Designing a minibinder for an actinomycete thioesterase domain

How does a small protein grip a surface that mixes greasy and charged groups? It must cover the nonpolar side chains while giving a partner to any polar group it takes away from water. Here that problem is posed by a thioesterase domain-containing protein from Actinomycetes, at a site built from helix, strand and loop. The structures and binding effects described here all come from prediction, and none is measured.

Target sequence: MTAADAAPATDDIASIEGIGAGTDHGDGDGDGDGVADADAVRLAAQINEARGEIERRMGILLTEASPERLVATMPVEGNRQPYGLLHGGASVVLAETLGSVGANLDAPPGSMAVGIEINASHHRSATSGTVTAVATRIRSGRTLVTYDIRITDDAGQVTCTCRLTCMIRSGLPTGAQEPLRT

Starting binder, 91 residues: MYEIILYYKKKRRKVTLEELLETIREMLRDEKGKELYFILERGGAAHVMVRIYFDSKGKLKVKVYEAREIEDEEVKEILKKVMEAIKEELS

Computed backbone of the complex, before any changes:
């Protein structure tokens, strides 16, 4: 085997349609062990591989992902408003990212989730370091999925809380294009 | 400074750099078809995630995901030692 390079991503992370979607046993029963943690990190790595332009620019890094719970970090540096505090809108982008990922993991095969509303309350400024966001699913319905997102600073104090609502739709979102299939 | 959180064989544990390197060598020798992740944390926040795995063609891949371009010398040193251990084991 040849020596490996530290080159970034070569594998395509599917739009997550084959991961977690479409399989629900309800028999997960008493098996909430470290297996769940390993699957959550695997999904997070796959999603990081396919990070969009804004997530890369803002430094959003997922560390756990599942339809029920997601965790990501974002640096304050590079995301500051003019007076040097973390921009409130950056927190909203972070929240939108997590909730949208979660909703798309929740969506059945052949469907995808599109964010239709987000709200945010800003409780404390973040001045340096990193913020951590935790998204948890509030409800999964046939048409709508909702997430609660809490963002904390390095001291564990809440800086922002958000709620994201996504609509479940079949097919490609309006305006997004995949290469034409013939 | 940085804590190393290792995910391997469905277990999550905090490890030293030497334990990380030994686990990587073990994977490369005996555990083809497996994957290994580690996360570098400081202050409880993840800064880097690394995935080491063999693809479907049996080629070793190392993927590094970082929150931002890394300027931290400790992170660079850790990644350098990881790559050196990989090269040494595969030579």
């Amino acid at each position: 085997m040849t020596a490996a390079d530290a080159a970034p991503a070569t594998d395509d992370i599917a739009s997550i349609e084959g991961i977690g979607a479409g399989t629900d046993h309800g028999d997960g029963d008493g098996d909430g062990d470290g297996v769940a943690d390993a699957d959550a990190v695997r999904l997070a790595a796959q999603i990081n591989e396919a990070r969009g332009e804004i997530e890369r620019r803002m430094g959003i890094l997922l560390t756990e992902a599942s339809p029920e719970r997601l965790v990501a970090t974002m640096p304050v540096e590079g995301n500051r408003q003019p007076y040097g505090l973390l921009h409130g809108g950056a927190s909203v982008v972070l929240a939108e990212t997590l909730g949208s990922v979660g909703a798309n993991l929740d969506a059945p095969p052949g469907s995808m989730a599109v964010g239709i509303e987000i709200n945010a309350s800003h409780h404390r400024s973040a001045t340096s370091g990193t913020v951590t966001a935790v998204a948890t699913r509030i409800r999964s319905g046939r048409t709508l999925v909702t997430y609660d997102i809490r963002i904390t600073d390095d001291a564990g104090q809440v800086t922002c809380t958000c709620r994201l609502t996504c609509m479940i739709r079949s097919g490609l979102p309006t305006g997004a294009q995949e290469p034409l299939r013939t | 400074m940085y804590e190393i959180i290792l995910y391997y064989k469905k277990k999550r544990r905090k490890v030293t750099l030497e334990e990380l390197l030994e686990t990587i060598r073990e994977m490369l020798r005996d555990e083809k078809g497996k994957e290994l992740y580690f996360i570098l944390e400081r202050g409880g926040a993840a800064h880097v995630m690394v995935r080491i795995y063999f693809d479907s063609k049996g080629k070793l891949k190392v993927k590094v995901y970082e929150a931002r371009e890394i300027e931290d010398e400790e992170v660079k040193e850790i990644l350098k030692k990881v790559m050196e251990a990989i090269k040494e084991e595969l030579s």

In the starting model, binder strands lie across the target helix bearing V41, R42, A45 and E49, and reach target T63, T73 and T130. Every swap is in the binder, and each variant is compared with the parent, the best design so far.

1. Binder R51, on strand 4, has no steady contact with the target. What does R51W do? Result: The variant ranks lower and is set aside. It has no reliable docked position, so its contacts cannot explain why.

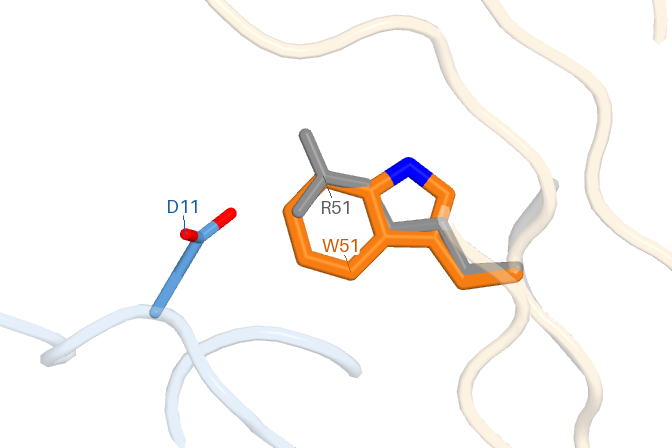
R51W laid onto the parent's pose near target D11, with the old side chain gray, the new one orange and target residues blue. Each close-up shows one of several predicted models, with close polar atoms joined by dashes; the description keeps to bonds found in a majority of the models.

2. Binder A67 sits in a loop against target G59. Does adding a hydroxyl with A67S matter? Result: The swap is predicted to boost binding, and this variant becomes the parent. S67 hydrogen-bonds to the backbone of target G59. As the binder shifts, its Y7 and R12 gain target A36, while its K10 leaves target V35. Glycine leaves its backbone accessible, which probably suits a small polar partner.

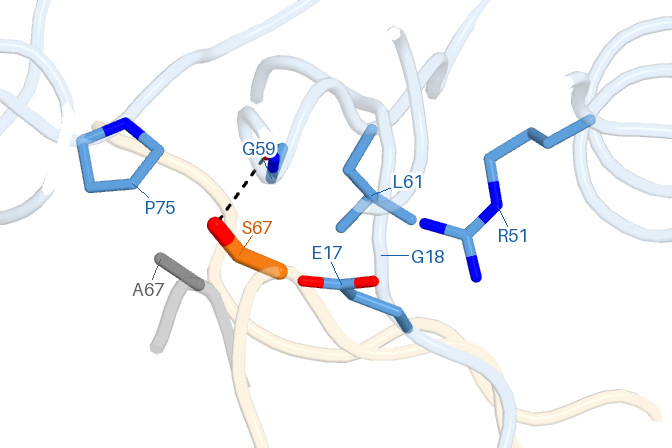
A67S with target residues including R51, G59, L61 and P75.

3. Binder E66, on strand 5, makes a backbone hydrogen bond with target R51. What follows from E66D, the same charge on a shorter chain? Result: The variant is predicted to bind more weakly. D66 keeps that bond, but the pose moves and binder S67 loses its bond to target G59. The cost may therefore arise next door.

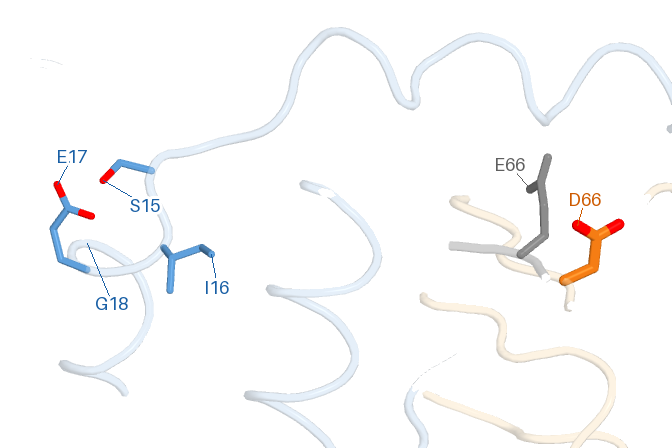
E66D with target S15, I16, E17 and G18.

4. Binder Y65, on strand 5, lies against target A45, N48 and E49 and hydrogen-bonds to E49. What happens with Y65A? Result: This variant is inferior by the score. A65 touches only target N48, and although binder R51 gains a salt bridge to target E49, contacts with target A36 and T63 are lost. Tyrosine likely earns its place by covering the helix and satisfying a carboxylate at once.

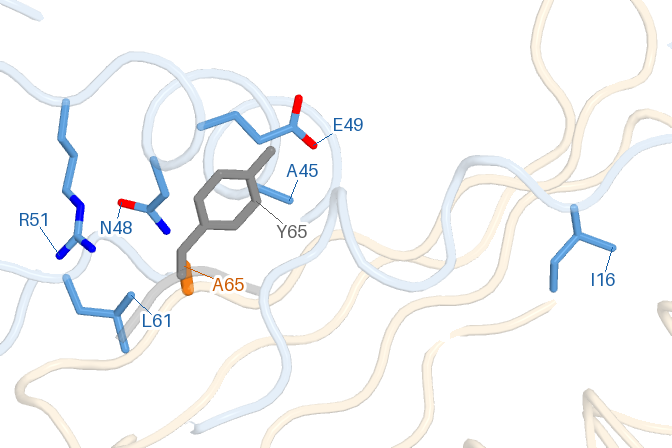
Y65A with target residues including A45, N48 and E49.

5. Binder A45, on strand 4, rests on target T130, and binder M83, on helix 2, touches target I13. How do A45Q and M83F fare together? Result: The pair is predicted to diminish binding. Q45 adds a hydrogen bond to the backbone of target T130 and F83 meets target A7, but binder Y7 and R12 leave target A36. The new bond may not repay the displacement, though neither swap can be blamed alone.

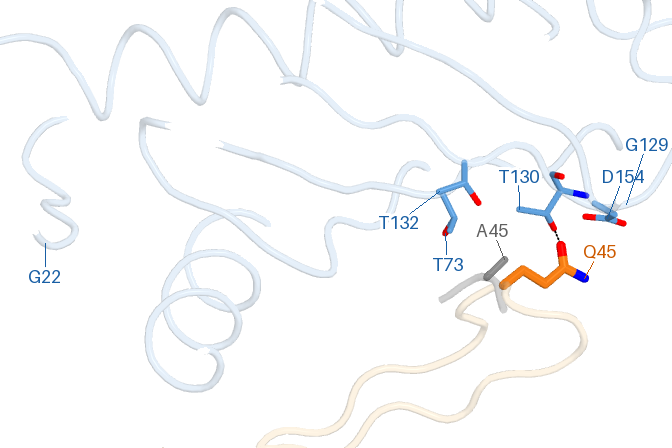
A45Q with target residues including T73, T130, T132 and D154.

6. Binder H47, on strand 4, only grazes target L61 and T130, and binder K61, on strand 5, has no lasting contact. What do H47Q and K61R bring? Result: The variant ranks higher, and both swaps are carried forward. Q47 hydrogen-bonds to target T130, while R61 merely brushes target A14. A flexible amide pairing with threonine is the plausible source, but the two swaps are not separated.

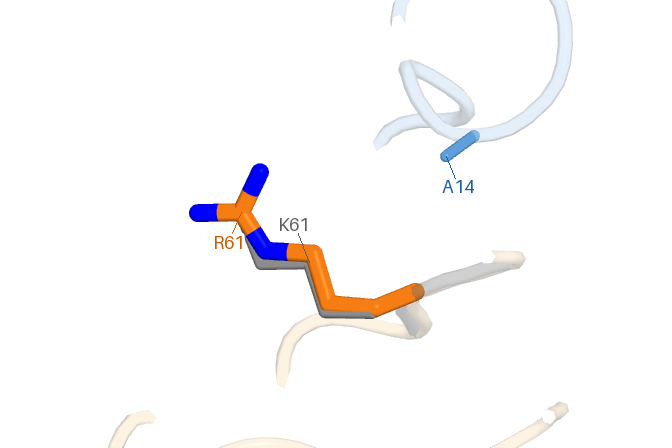
K61R near target A14, with the old binder laid onto the new pose.

7. Binder Y37, on strand 3, covers target V41, R42 and A45. What comes of trading its ring for a branched chain in Y37I? Result: Tighter binding is predicted, making this the parent. I37 keeps target V41 and R42, binder R51 takes over target A45, and binder E35 now presses against target R42. Isoleucine favors strands, and its smaller size may let its neighbors settle onto the helix.

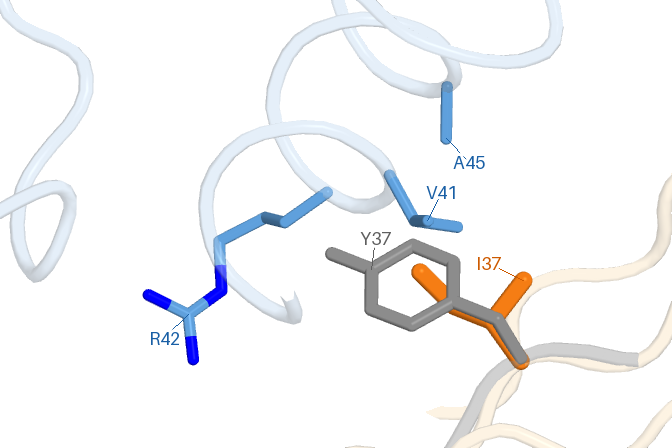
Y37I with target V41, R42 and A45, the old binder laid onto the new pose.

8. Binder I39, on strand 3, contacts target T63, while binder I70, in a loop, has no steady partner. What is the effect of I39E with I70T? Result: The variant ranks far lower. E39 only skims target V41 and T63, T70 remains unengaged, and binder R51 loses target A45. The likely culprit within the pair is a carboxylate placed on a largely nonpolar patch with no counter-charge.

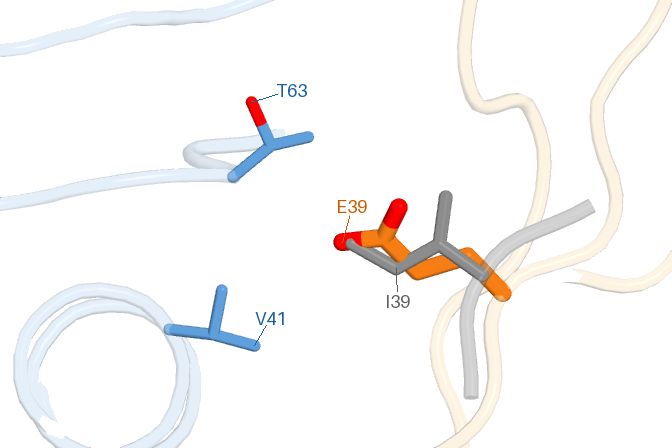
I39E with target V41 and T63.

9. Binder A46, on strand 4, makes a backbone hydrogen bond with target T73, and binder Y65 still spans target A45, N48 and E49. How does the site respond to A46D and Y65W? Result: Predicted binding is much weaker, and the model finds no dependable placement. Aspartate may disturb the close approach to the target's strand, or tryptophan may fit poorly where tyrosine's hydroxyl served. The pair cannot distinguish these explanations.

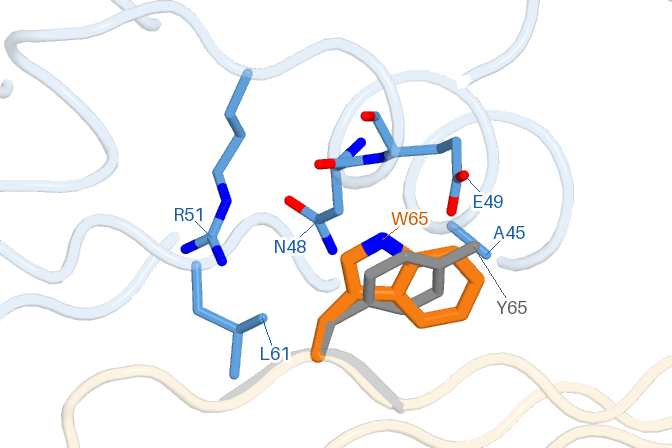
Y65W laid onto the parent's pose, with target residues including A45, N48 and E49.

10. Binder K14, on strand 2, brushes target D33, and binder M49, on strand 4, nestles against target A45 and T63. What about K14H with M49Y? Result: The variant is far inferior by the score, and its docking is uncertain. M49 is the more central residue, so a rigid ring may fail to fit where flexible methionine does, although K14H could contribute.

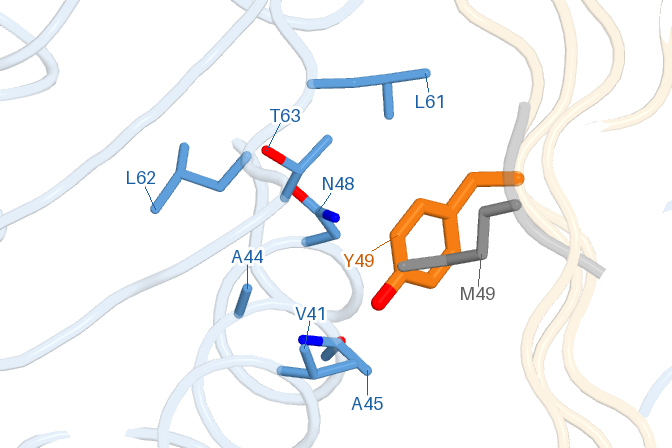
M49Y with target residues including V41, A44, A45 and T63.

11. Binder R51 now touches target A45 but lies near the like charge of target R42, and binder M83 just reaches target M1. Where do R51A and M83V lead? Result: The ranking is essentially unchanged, and the parent stays. A51 hardly touches target A45, V83 meets target D12, I13 and I16, and binder K10 gains a salt bridge to target D39 while nearing target R42. Gains and losses may cancel, and arginine looks dispensable at binder position 51.

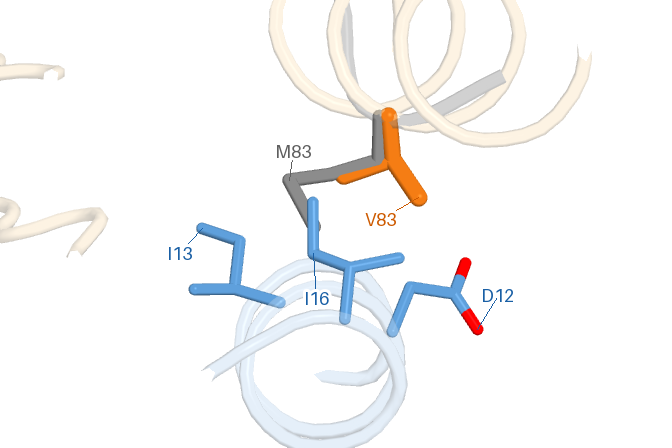
M83V with target D12, I13 and I16, the old binder laid onto the new pose.

12. Binder K63, on strand 5, forms salt bridges with target D5 and E49, and binder K14 still brushes target D33. What do K14H and K63H do together? Result: The variant is predicted to bind more weakly. H14 has no steady contact, and H63 offers just a hydrogen bond to target E49. Mostly neutral histidine probably cannot replace lysine's charge and reach. This variant does dock despite K14H, which strengthens the suspicion against M49Y in variant 10.

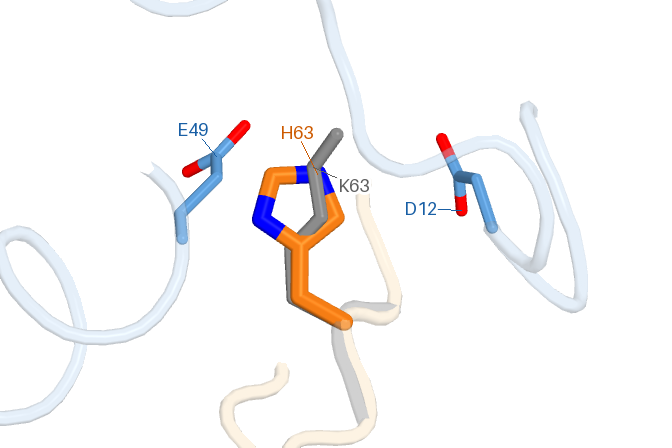
K63H with target D12 and E49, the old binder laid onto the new pose.

13. Binder R12, on strand 2, leans on target A36, and binder E35, on strand 3, forms a salt bridge with target R42. How do R12E and E35D compare? Result: Together they are predicted to diminish binding. D35 keeps the bridge and E12 hydrogen-bonds to the backbone of target A36, but binder R68 loses its bond to the backbone of target E77. Added negative charge near an acidic stretch of the target may hurt, though the contacts do not settle it.

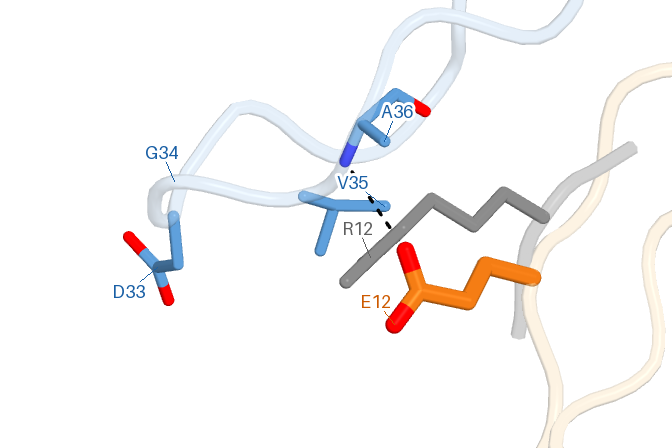
R12E with target D33, G34, V35 and A36.

14. Binder Q47 hydrogen-bonds to target T130, and binder L79, on helix 2, touches target M1. What happens with Q47M and L79G? Result: The ranking falls steeply. M47 makes only glancing contacts, including target L61 and T130, and G79 has no steady one. Methionine lacks the amide for that hydrogen bond, and glycine tends to destabilize helices, so either swap could be responsible.

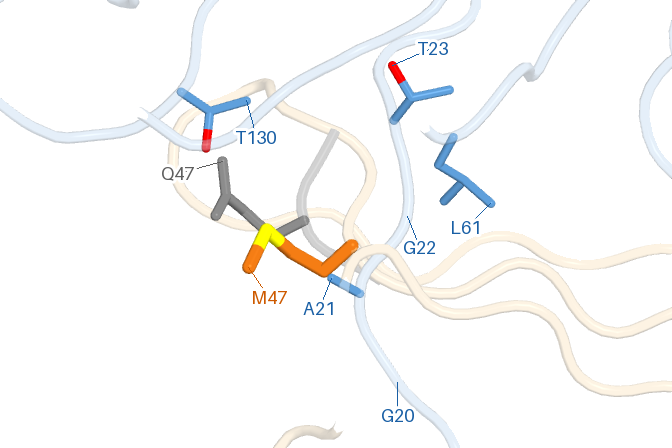
Q47M with target residues including G20, A21, L61 and T130.

15. Binder I24, on helix 1, has no regular target contact, and binder G43, in a loop, lies just within reach of target D154. What do I24V and G43K change? Result: The variant is superior by the score, and both swaps pass into the parent. K43 rests against target D154, while V24 stays out of the interface. A positive side chain beside an acid is a reasonable explanation, though no salt bridge appears and I24V may act indirectly.

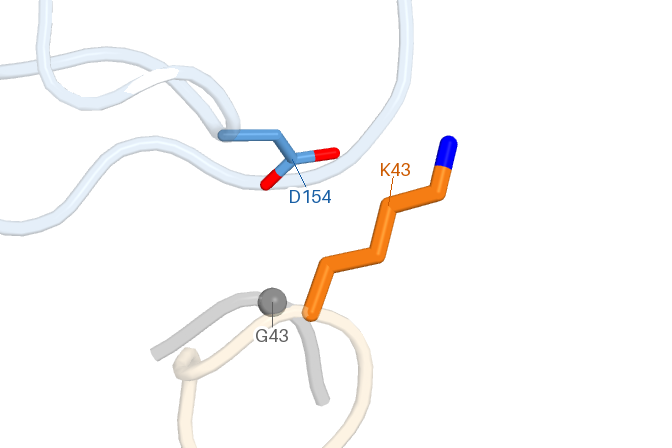
G43K with target D154.

16. Binder I39 contacts target T63, and binder R51 touches target A45 close to the positive target R42. What happens when I39F accompanies R51W? Result: The variant is predicted to bind more tightly and becomes the parent. F39 bridges target V41 and T63, W51 lies over target R42, A45 and Q46, and binder M49 moves from target T63 to A44. The rings probably cover more surface, while tryptophan also removes a charge repulsion. R51W alone ranks lower in variant 1, so its value seems to depend on F39 or on the swaps adopted in between.

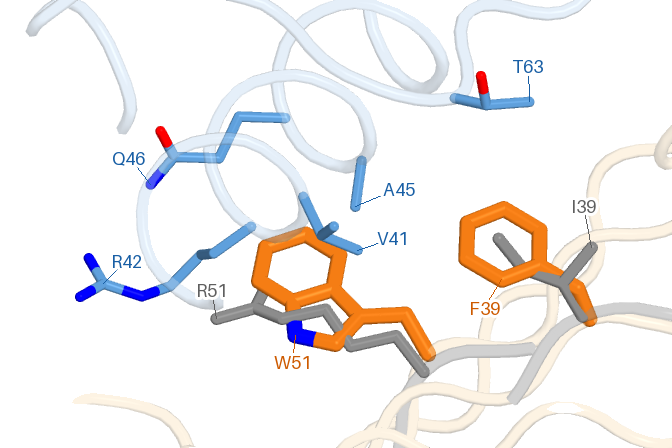
R51W and I39F with target V41, R42, A45, Q46 and T63.

17. Binder A46 holds its backbone bond with target T73, and binder R68, in a loop, lightly touches target P75 and E77. What do A46Q and R68E yield? Result: This variant ranks lower, so the parent stands. Q46 preserves the bond, E68 sits against target P75, and binder Y7 gains target A38. The contacts show no clear cause, but E68 may be repelled by target E77, or glutamine may crowd the strand.

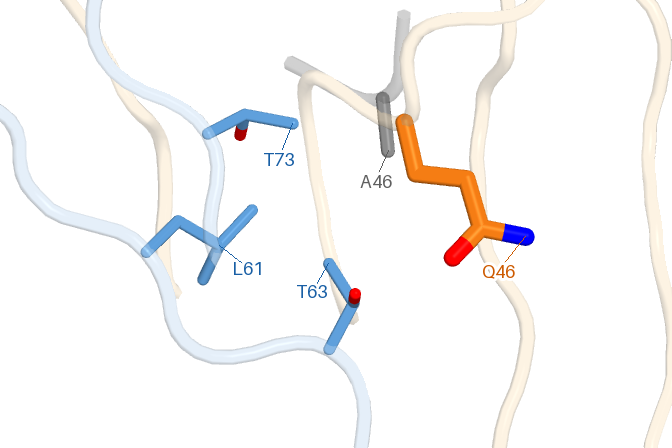
A46Q with target L61, T63 and T73.

The best design overall is variant 16, which carries I24V, Y37I, I39F, G43K, H47Q, R51W, K61R and A67S. It ranks far higher than the start, and its interface is predicted with confidence.

Final binder: MYEIILYYKKKRRKVTLEELLETVREMLRDEKGKELIFFLERKGAAQVMVWIYFDSKGKLRVKVYESREIEDEEVKEILKKVMEAIKEELS

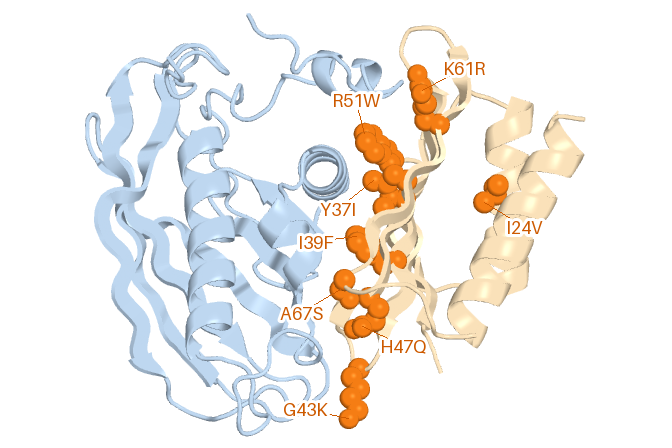
The final complex, with the target pale blue, the binder pale orange and side chains that differ from the start as orange spheres.

So what does this target want? The predictions favor a nonpolar cover over target V41, A44, A45, T63 and the stem of R42, supplied by binder I37, F39, a flexible M49 and, in this setting, W51. They favor tyrosine at binder position 65, where it both covers the helix and hydrogen-bonds to target E49. Around that core, they favor complementary charges: binder E35 with target R42, binder K63 with target E49, and binder K43 near target D154. Small or neutral polar side chains suit the edges, with binder S67 beside target G59, binder Q47 bonding to target T130, and binder A46 and E66 making backbone bonds with target T73 and R51.

The predictions argue against alanine at binder position 65 and aspartate at 66. Less certainly, because these swaps come in pairs, they discourage an acid at binder position 39, larger side chains at 45 and 46, tyrosine at 49, and giving up the amide at 47 or the positive charge at 63.